The target was a sigma factor-like helix-turn-helix DNA-binding protein from Micromonospora violae.

Target sequence: MDQNLRVLRPDDTTELHVALLQALATLPVRDQAIVVLRHWEDQSVEAVASTLDISVSVVKMQNARALTKLRTLLGQDFVRI

Starting minibinder sequence: ENPLRRKGLKEAAERILERMAEVSPELAEEARNLFEEIEEEGEIESESLIKVMISLFYMSFLFQ

The two are predicted to dock like this:
Amino acid sequence: MDQNLRVLRPDDTTELHVALLQALATLPVRDQAIVVLRHWEDQSVEAVASTLDISVSVVKMQNARALTKLRTLLGQDFVRI
Amino acid sequence: ENPLRRKGLKEAAERILERMAEVSPELAEEARNLFEEIEEEGEIESESLIKVMISLFYMSFLFQ
């Protein structure tokens, strides 16, 4: 019986999106903002630094650390998506 | 409070709202109304505006 609410969303894609958002929500708020701006809003490191009023070096460092944390939480499957 | 930071965060939120409207105009209208209510205070700290931007992203991402 396939009458569940996920009919309106791709089944596997929706579950992966939820898992990603749950992992993202475990990060400090600034790290969340950096990852969103860099990887979904496609902002350059310089643009993110200007948007958040932090240095480019901080953006680079925190972005790398945030991605490492996400890979730890999600495993290799994060990279394929 | 740094006005450039607030401006940049508002611009990012606007871009997220525009993408949301491409998928669901009704959801984007509700999200915009909420965003504008928050923005009209002018008293919102940048950290709170960051949280608003992230919330808008979550709404947009989940309803794609």

All structures and binding outcomes here were computed predictions, and none was measured in an experiment.

## Mutant 1: Y58->K

The replacement Y58->K was predicted to be favorable for binding. In the binder's third helix, Y58 had rested against target L21 and L24 and formed a hydrogen bond with target Q32. Lysine kept only the contact with L21, so the contacts alone did not explain the gain. Perhaps a slender, flexible side chain fitted this spot more easily than a rigid ring. The mutant became the parent sequence, meaning the best design so far, on which later mutants were built and against which they were judged.

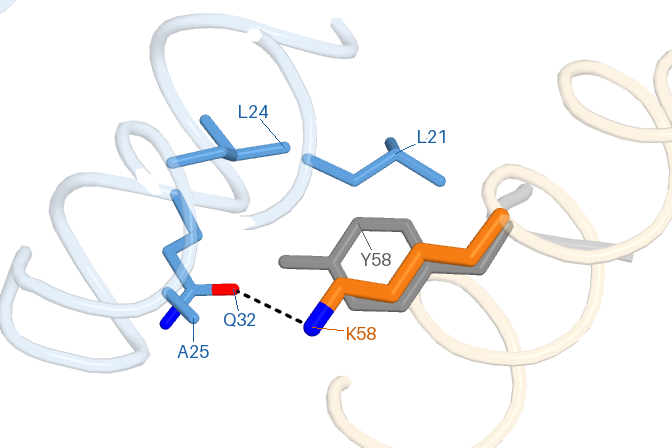
Binder Y58->K, with the old side chain in gray, the new one in orange, and target L21, L24, A25 and Q32 in blue. The close-ups each come from a single predicted structure, whose polar contacts are dashed; the description keeps to bonds found in a majority of the models.

## Mutant 2: R15->K/F61->P

After R15->K/F61->P, the binder was expected to bind far more loosely. Binder R15, in the first helix, had made a salt bridge with target E41, while F61, in the third, had nestled among target H17, L20, L21 and W40. The mutant could not be placed reliably on the target. Proline lacks the backbone NH that a helix uses for hydrogen bonding, which made it the likelier culprit, but neither replacement was tested alone. Both were dropped.

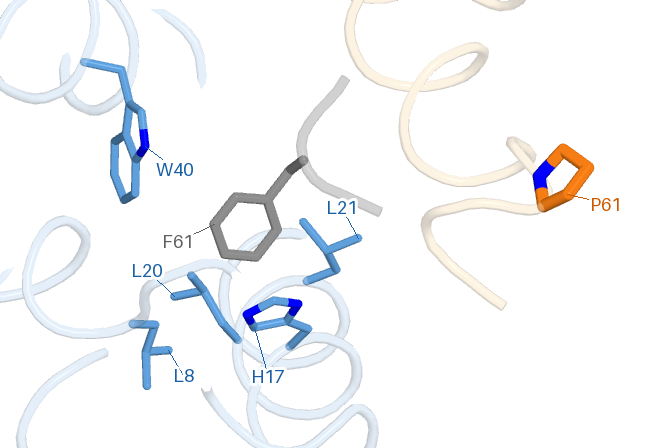
Binder F61->P, laid onto the pose of the parent sequence, with target L8, H17, L20, L21 and W40.

## Mutant 3: F35->Y

The F35->Y mutant was predicted to bind about as strongly as the parent sequence. Position 35 lay in the binder's second helix, and neither ring made lasting contact with the target. The added hydroxyl presumably had nothing to offer the interface, and F35 stayed.

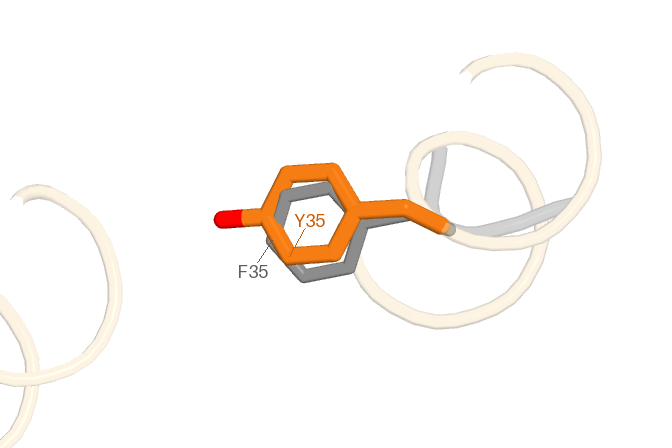
Binder F35->Y, with no target residue near enough to be drawn.

## Mutant 4: L9->F

As a result of L9->F, predicted affinity fell sharply. L9, in the binder's first helix, had leaned on target T51, and with phenylalanine there was no dependable model of the complex. Both side chains are hydrophobic, so the trouble probably lay in shape: a broad, flat ring may not have fitted where leucine met the small threonine. L9 was retained.

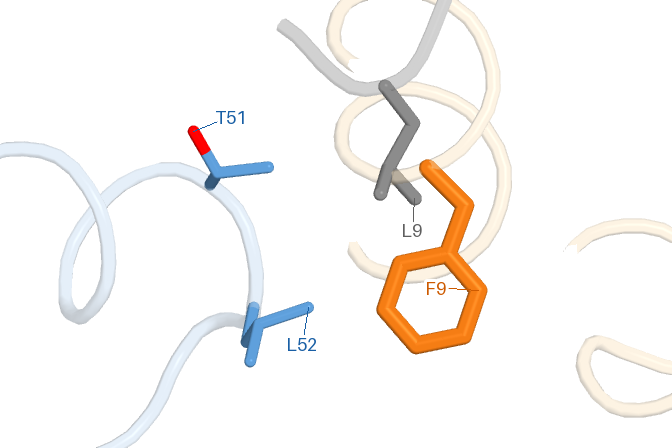
Binder L9->F beside target T51 and L52.

## Mutant 5: R19->V

The computed effect of R19->V was strongly unfavorable for binding. From the binder's first helix, R19 had formed a salt bridge with target E41 and a hydrogen bond to the backbone of target W40. Arginine suits such a site because its long chain ends in a positive group rich in hydrogen-bond donors. Short, nonpolar valine could supply neither interaction, which probably explained why no convincing bound arrangement emerged. The parent sequence was unchanged.

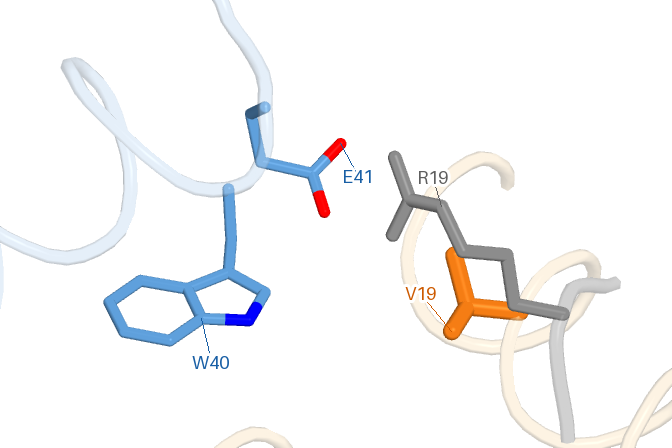
Binder R19->V, superimposed on the pose of the parent sequence, with target W40 and E41.

## Mutant 6: F57->V/Q64->M

After F57->V/Q64->M, the modelled binding was much looser. F57, in the binder's third helix, had lain against target V36 and W40, and Q64, at the binder's tail, had touched target P10. The mutant's position on the target was too uncertain to assign new contacts. Valine may have been too short to cover the hydrophobic surface that the ring had reached, although the tail replacement could also have contributed. Neither was kept.

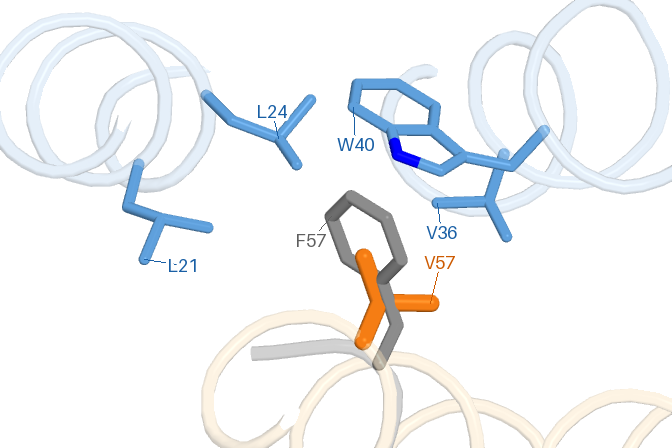
Binder F57->V with target L21, L24, V36 and W40.

## Mutant 7: I54->V

The I54->V mutant was expected to bind about as well as the parent sequence. In the binder's third helix, I54 had sat against target Q32 and A33, and valine reached both as well. Valine is branched like isoleucine but one carbon smaller, and that carbon apparently mattered little. The replacement was not carried forward.

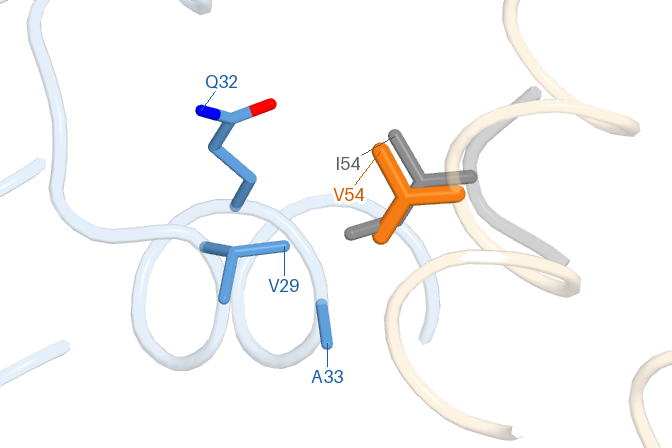
Binder I54->V near target V29, Q32 and A33.

## Mutant 8: F61->I

With F61->I, predicted affinity increased. The ring at this position in the binder's third helix had contacted target H17, L20, L21 and W40. Isoleucine stayed against H17 and L21, lost L20 and W40, and gained a backbone hydrogen bond to H17. A more compact hydrophobic side chain may have let the helix settle where that bond could form, suggesting that fit mattered more than breadth of contact. This mutant became the parent sequence.

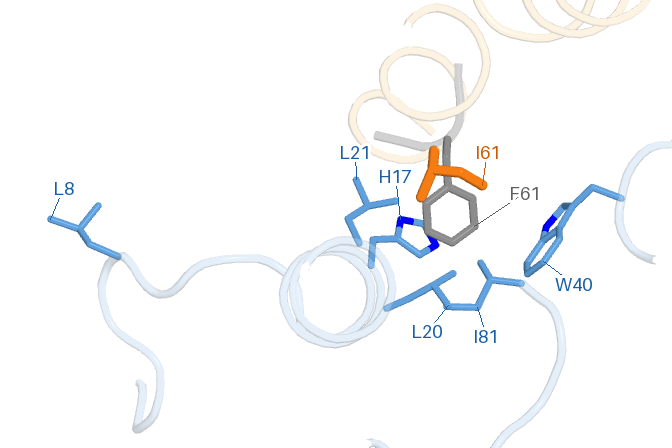
Binder F61->I among target L8, H17, L20, L21, W40 and I81.

## Mutant 9: I54->Y

The replacement I54->Y was computed to be highly unfavorable for binding. In the current parent sequence, binder I54 fitted against V29, Q32 and A33 on a target helix, whereas the tyrosine mutant found no trustworthy placement. Since the smaller valine had been tolerated, the likely problem was a long ring with a polar tip crowding the space between the helices. Tyrosine was rejected.

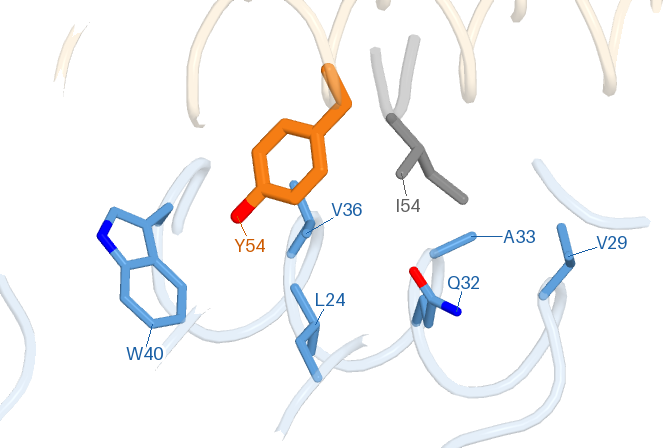
Binder I54->Y, laid onto the pose of the parent sequence, with target L24, V29, Q32, A33, V36 and W40.

## Mutant 10: S60->L

After S60->L, the binder was predicted to bind more tightly. Neither serine nor leucine at this site in its third helix touched the target consistently, so the contacts offered no explanation. Leucine favors helical structure more than serine does, and it may have steadied the segment carrying binder F57 and I61. L60 joined the parent sequence.

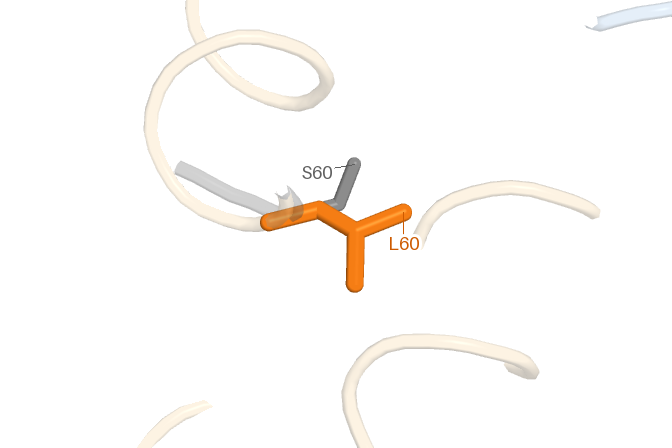
Binder S60->L, with no target residue close enough to appear.

## Mutant 11: L9->T

The L9->T mutant was expected to bind far less strongly. Binder L9 had rested on target T51, and threonine in its place left the docking uncertain. Threonine is shorter, more polar and less comfortable in a helix. Taken with the phenylalanine result, this suggested that the position needed something close to leucine in both shape and hydrophobicity. The parent sequence kept L9.

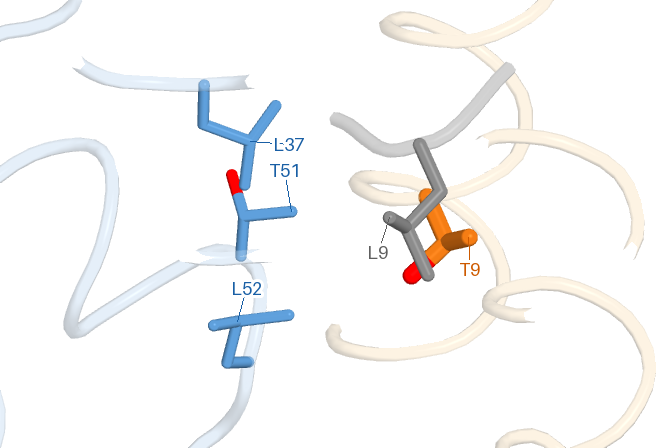
Binder L9->T with target L37, T51 and L52.

## Mutant 12: L4->N

Following L4->N, computed affinity held roughly steady. This position, early in the binder's first helix, had no persistent target contact as either leucine or asparagine. That probably explained why a polar side chain was tolerated here although one had been costly at binder position 9. The replacement was not adopted.

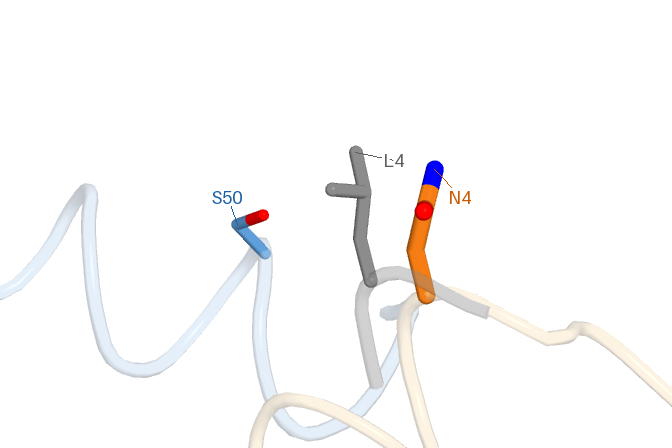
Binder L4->N with target S50.

## Mutant 13: R15->D/Q64->S

The predicted effect of R15->D/Q64->S was very unfavorable for binding. Binder R15 had formed a salt bridge with target E41. Aspartate still touched E41, but now brought a negative charge up against another. At the binder's tail, serine brushed target H17 just as glutamine had. Charge repulsion was therefore the more plausible cause, though the paired replacements could not establish it. Both were discarded.

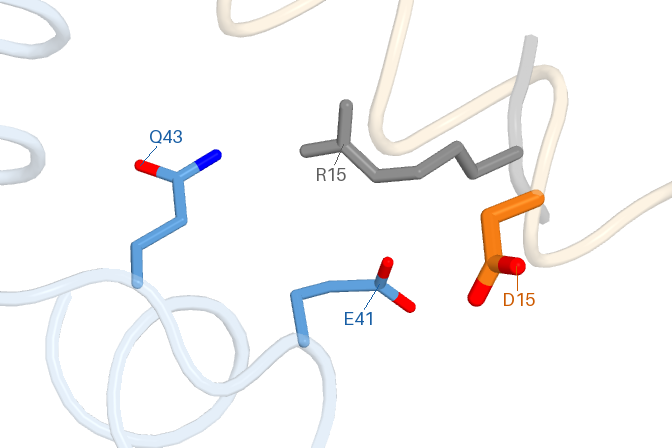
Binder R15->D beside target E41 and Q43.

## Mutant 14: F57->L

After F57->L, the binder was expected to hold the target much more loosely. Binder F57 had pressed against target V36 and W40, and the leucine mutant yielded no reliable complex. This time position 57 was changed alone, and hydrophobicity by itself was evidently not enough. Leucine, like valine earlier, probably lacked the reach and broad face that an aromatic ring can present to a tryptophan. F57 remained.

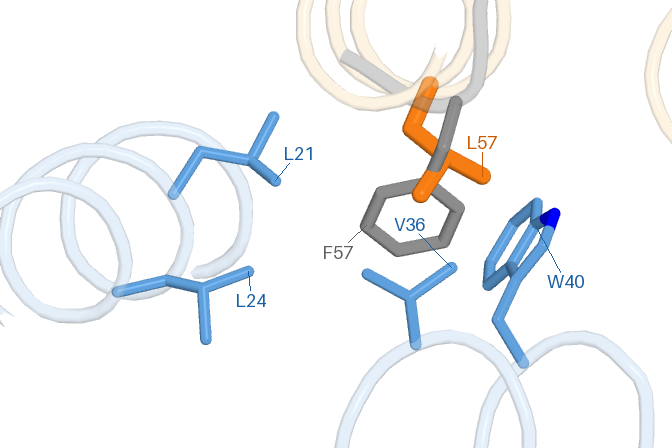
Binder F57->L with target L21, L24, V36 and W40.

## Mutant 15: A12->V/R19->K

The A12->V/R19->K mutant was predicted to bind less strongly. In the binder's first helix, A12 had only grazed target L37, E41 and Q43, and valine made fuller contact with L37 and E41. Lysine at binder position 19, however, lost both the salt bridge to target E41 and the hydrogen bond to the backbone of target W40, and hardly reached either residue. Those losses may have outweighed the added packing, hinting that arginine's geometry mattered as well as its charge, though valine could also have done harm. Neither replacement was kept.

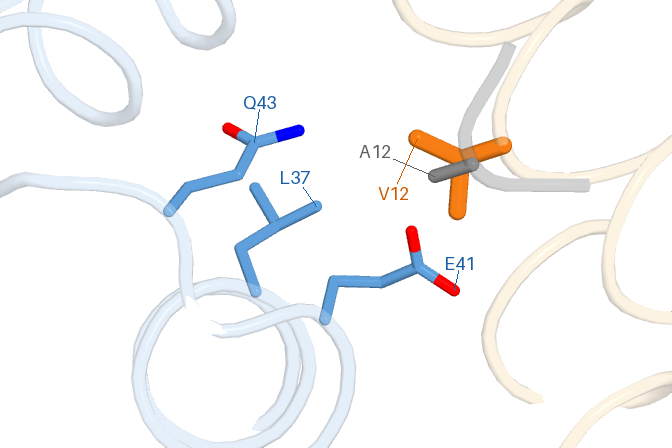
Binder A12->V near target L37, E41 and Q43.

## Mutant 16: I16->L/Q64->N

As a result of I16->L/Q64->N, modelled affinity dropped steeply. Binder I16, in the first helix, had made only glancing contact with target E41, as had binder Q64 with target H17. Such light contacts did not explain why two conservative replacements left the binder without a credible position on the target. I16 may have supported the binder's own fold, but its role was not isolated. The parent sequence stood.

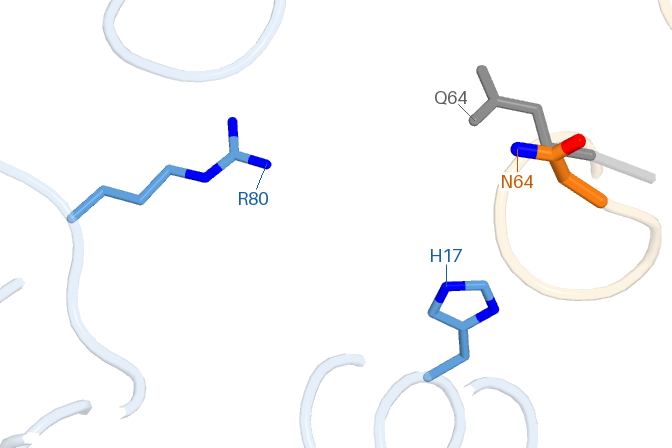
Binder Q64->N with target H17 and R80.

## Mutant 17: K58->Q

The replacement K58->Q was computed to be roughly neutral for binding. Glutamine lay against target L21 just as binder K58 had, so the positive charge seemed dispensable. Both side chains have a flexible hydrocarbon stem that can meet a leucine, consistent with the idea that shape lay behind the earlier gain over tyrosine. K58 was retained.

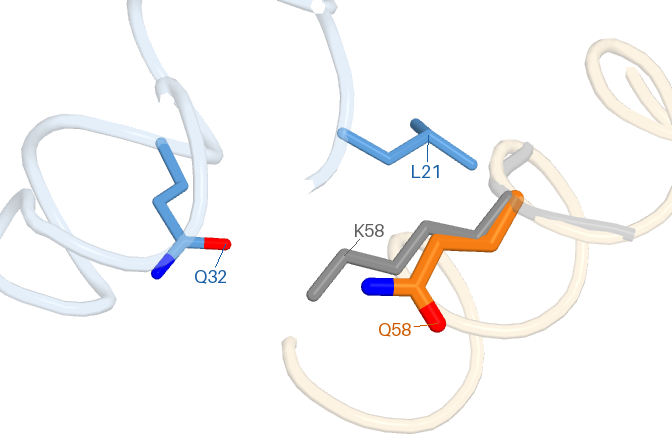
Binder K58->Q beside target L21 and Q32.

## Mutant 18: I54->L/L62->F

After I54->L/L62->F, the binder was predicted to bind more tightly. Both positions lay in its third helix. I54 had contacted target V29, Q32 and A33, whereas leucine, which branches farther from the backbone, met Q32 and V36. Binder F62 rested on target L21 as L62 had, but offered a larger hydrophobic face.

Elsewhere, binder I61 gained contact with target L20, and binder Q64 formed a hydrogen bond to the backbone of target I81. These changes suggested that the helix had settled a little differently, although neither replacement could be credited alone. Both entered the parent sequence.

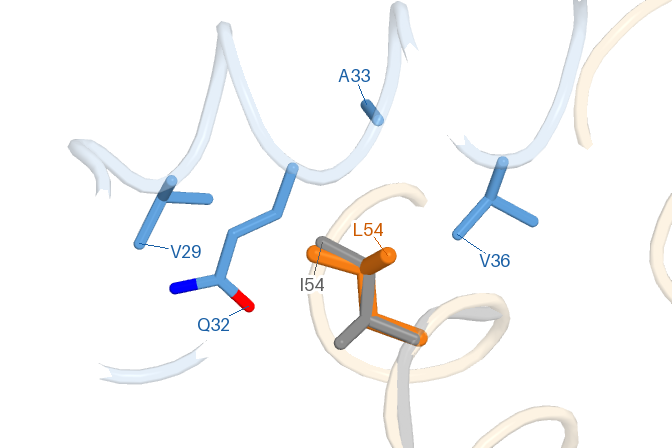
Binder I54->L with target V29, Q32, A33 and V36.

## Mutant 19: K51->Q

The K51->Q mutant was expected to bind about as strongly as the parent sequence. K51, in the binder's third helix, had skimmed target V29, and glutamine sat more fully against it. Neither the closer contact nor the loss of charge appeared to count for much, and K51 stayed.

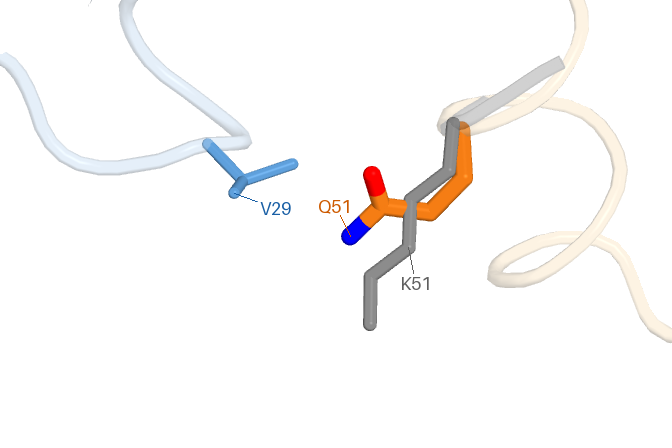
Binder K51->Q beside target V29.

## The final design

The best design overall was mutant 18, which carried I54->L/Y58->K/S60->L/F61->I/L62->F relative to the start. It was predicted to bind far better than the starting minibinder, and its interface was modelled with confidence.

Final sequence: ENPLRRKGLKEAAERILERMAEVSPELAEEARNLFEEIEEEGEIESESLIKVMLSLFKMLIFFQ

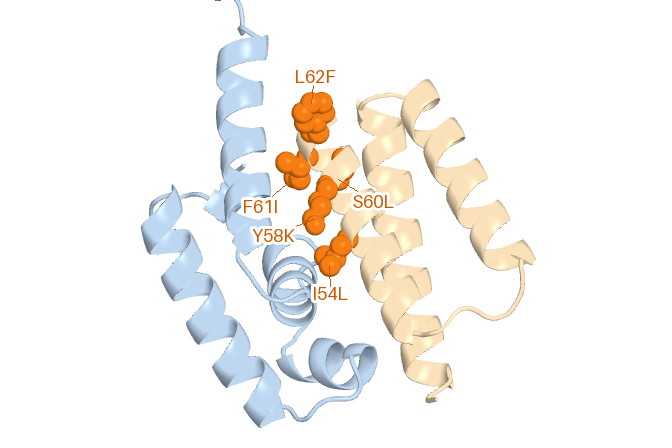
The whole final complex, with the target in pale blue, the binder in pale orange and the side chains that differ from the start as orange spheres.

## What this target wanted from a binder

The predictions favored a largely hydrophobic face on the binder's third helix, where every retained replacement lay. They favored an aromatic ring at position 57, against target L24, V36 and W40, and a modest aliphatic side chain at 54, where leucine met target Q32 and V36. Isoleucine was preferred to phenylalanine at 61, beside target H17, L20 and L21. Position 58 suited a flexible lysine or glutamine against target L21, and in the final complex the lysine also hydrogen-bonded to target Q32. Leucine at 60 helped without steady target contact, while phenylalanine at 62 was favored in combination with L54. Binder I50, on target L52, and M53, on target A33 and L37, completed this face but were never varied.

On the binder's first helix, the predictions favored keeping L9 against target T51, and R19 for its bonds to target E41 and the backbone of target W40. Binder R5 also touched target T51 and D53, but went untested.

The clearest things to avoid in the binder, according to the predictions, were phenylalanine or threonine at 9, valine at 19, tyrosine at 54 and loss of the ring at 57. Paired replacements also cautioned, less conclusively, against proline at 61, lysine at 19, disturbing I16 or Q64, and a negative charge at 15, next to target E41.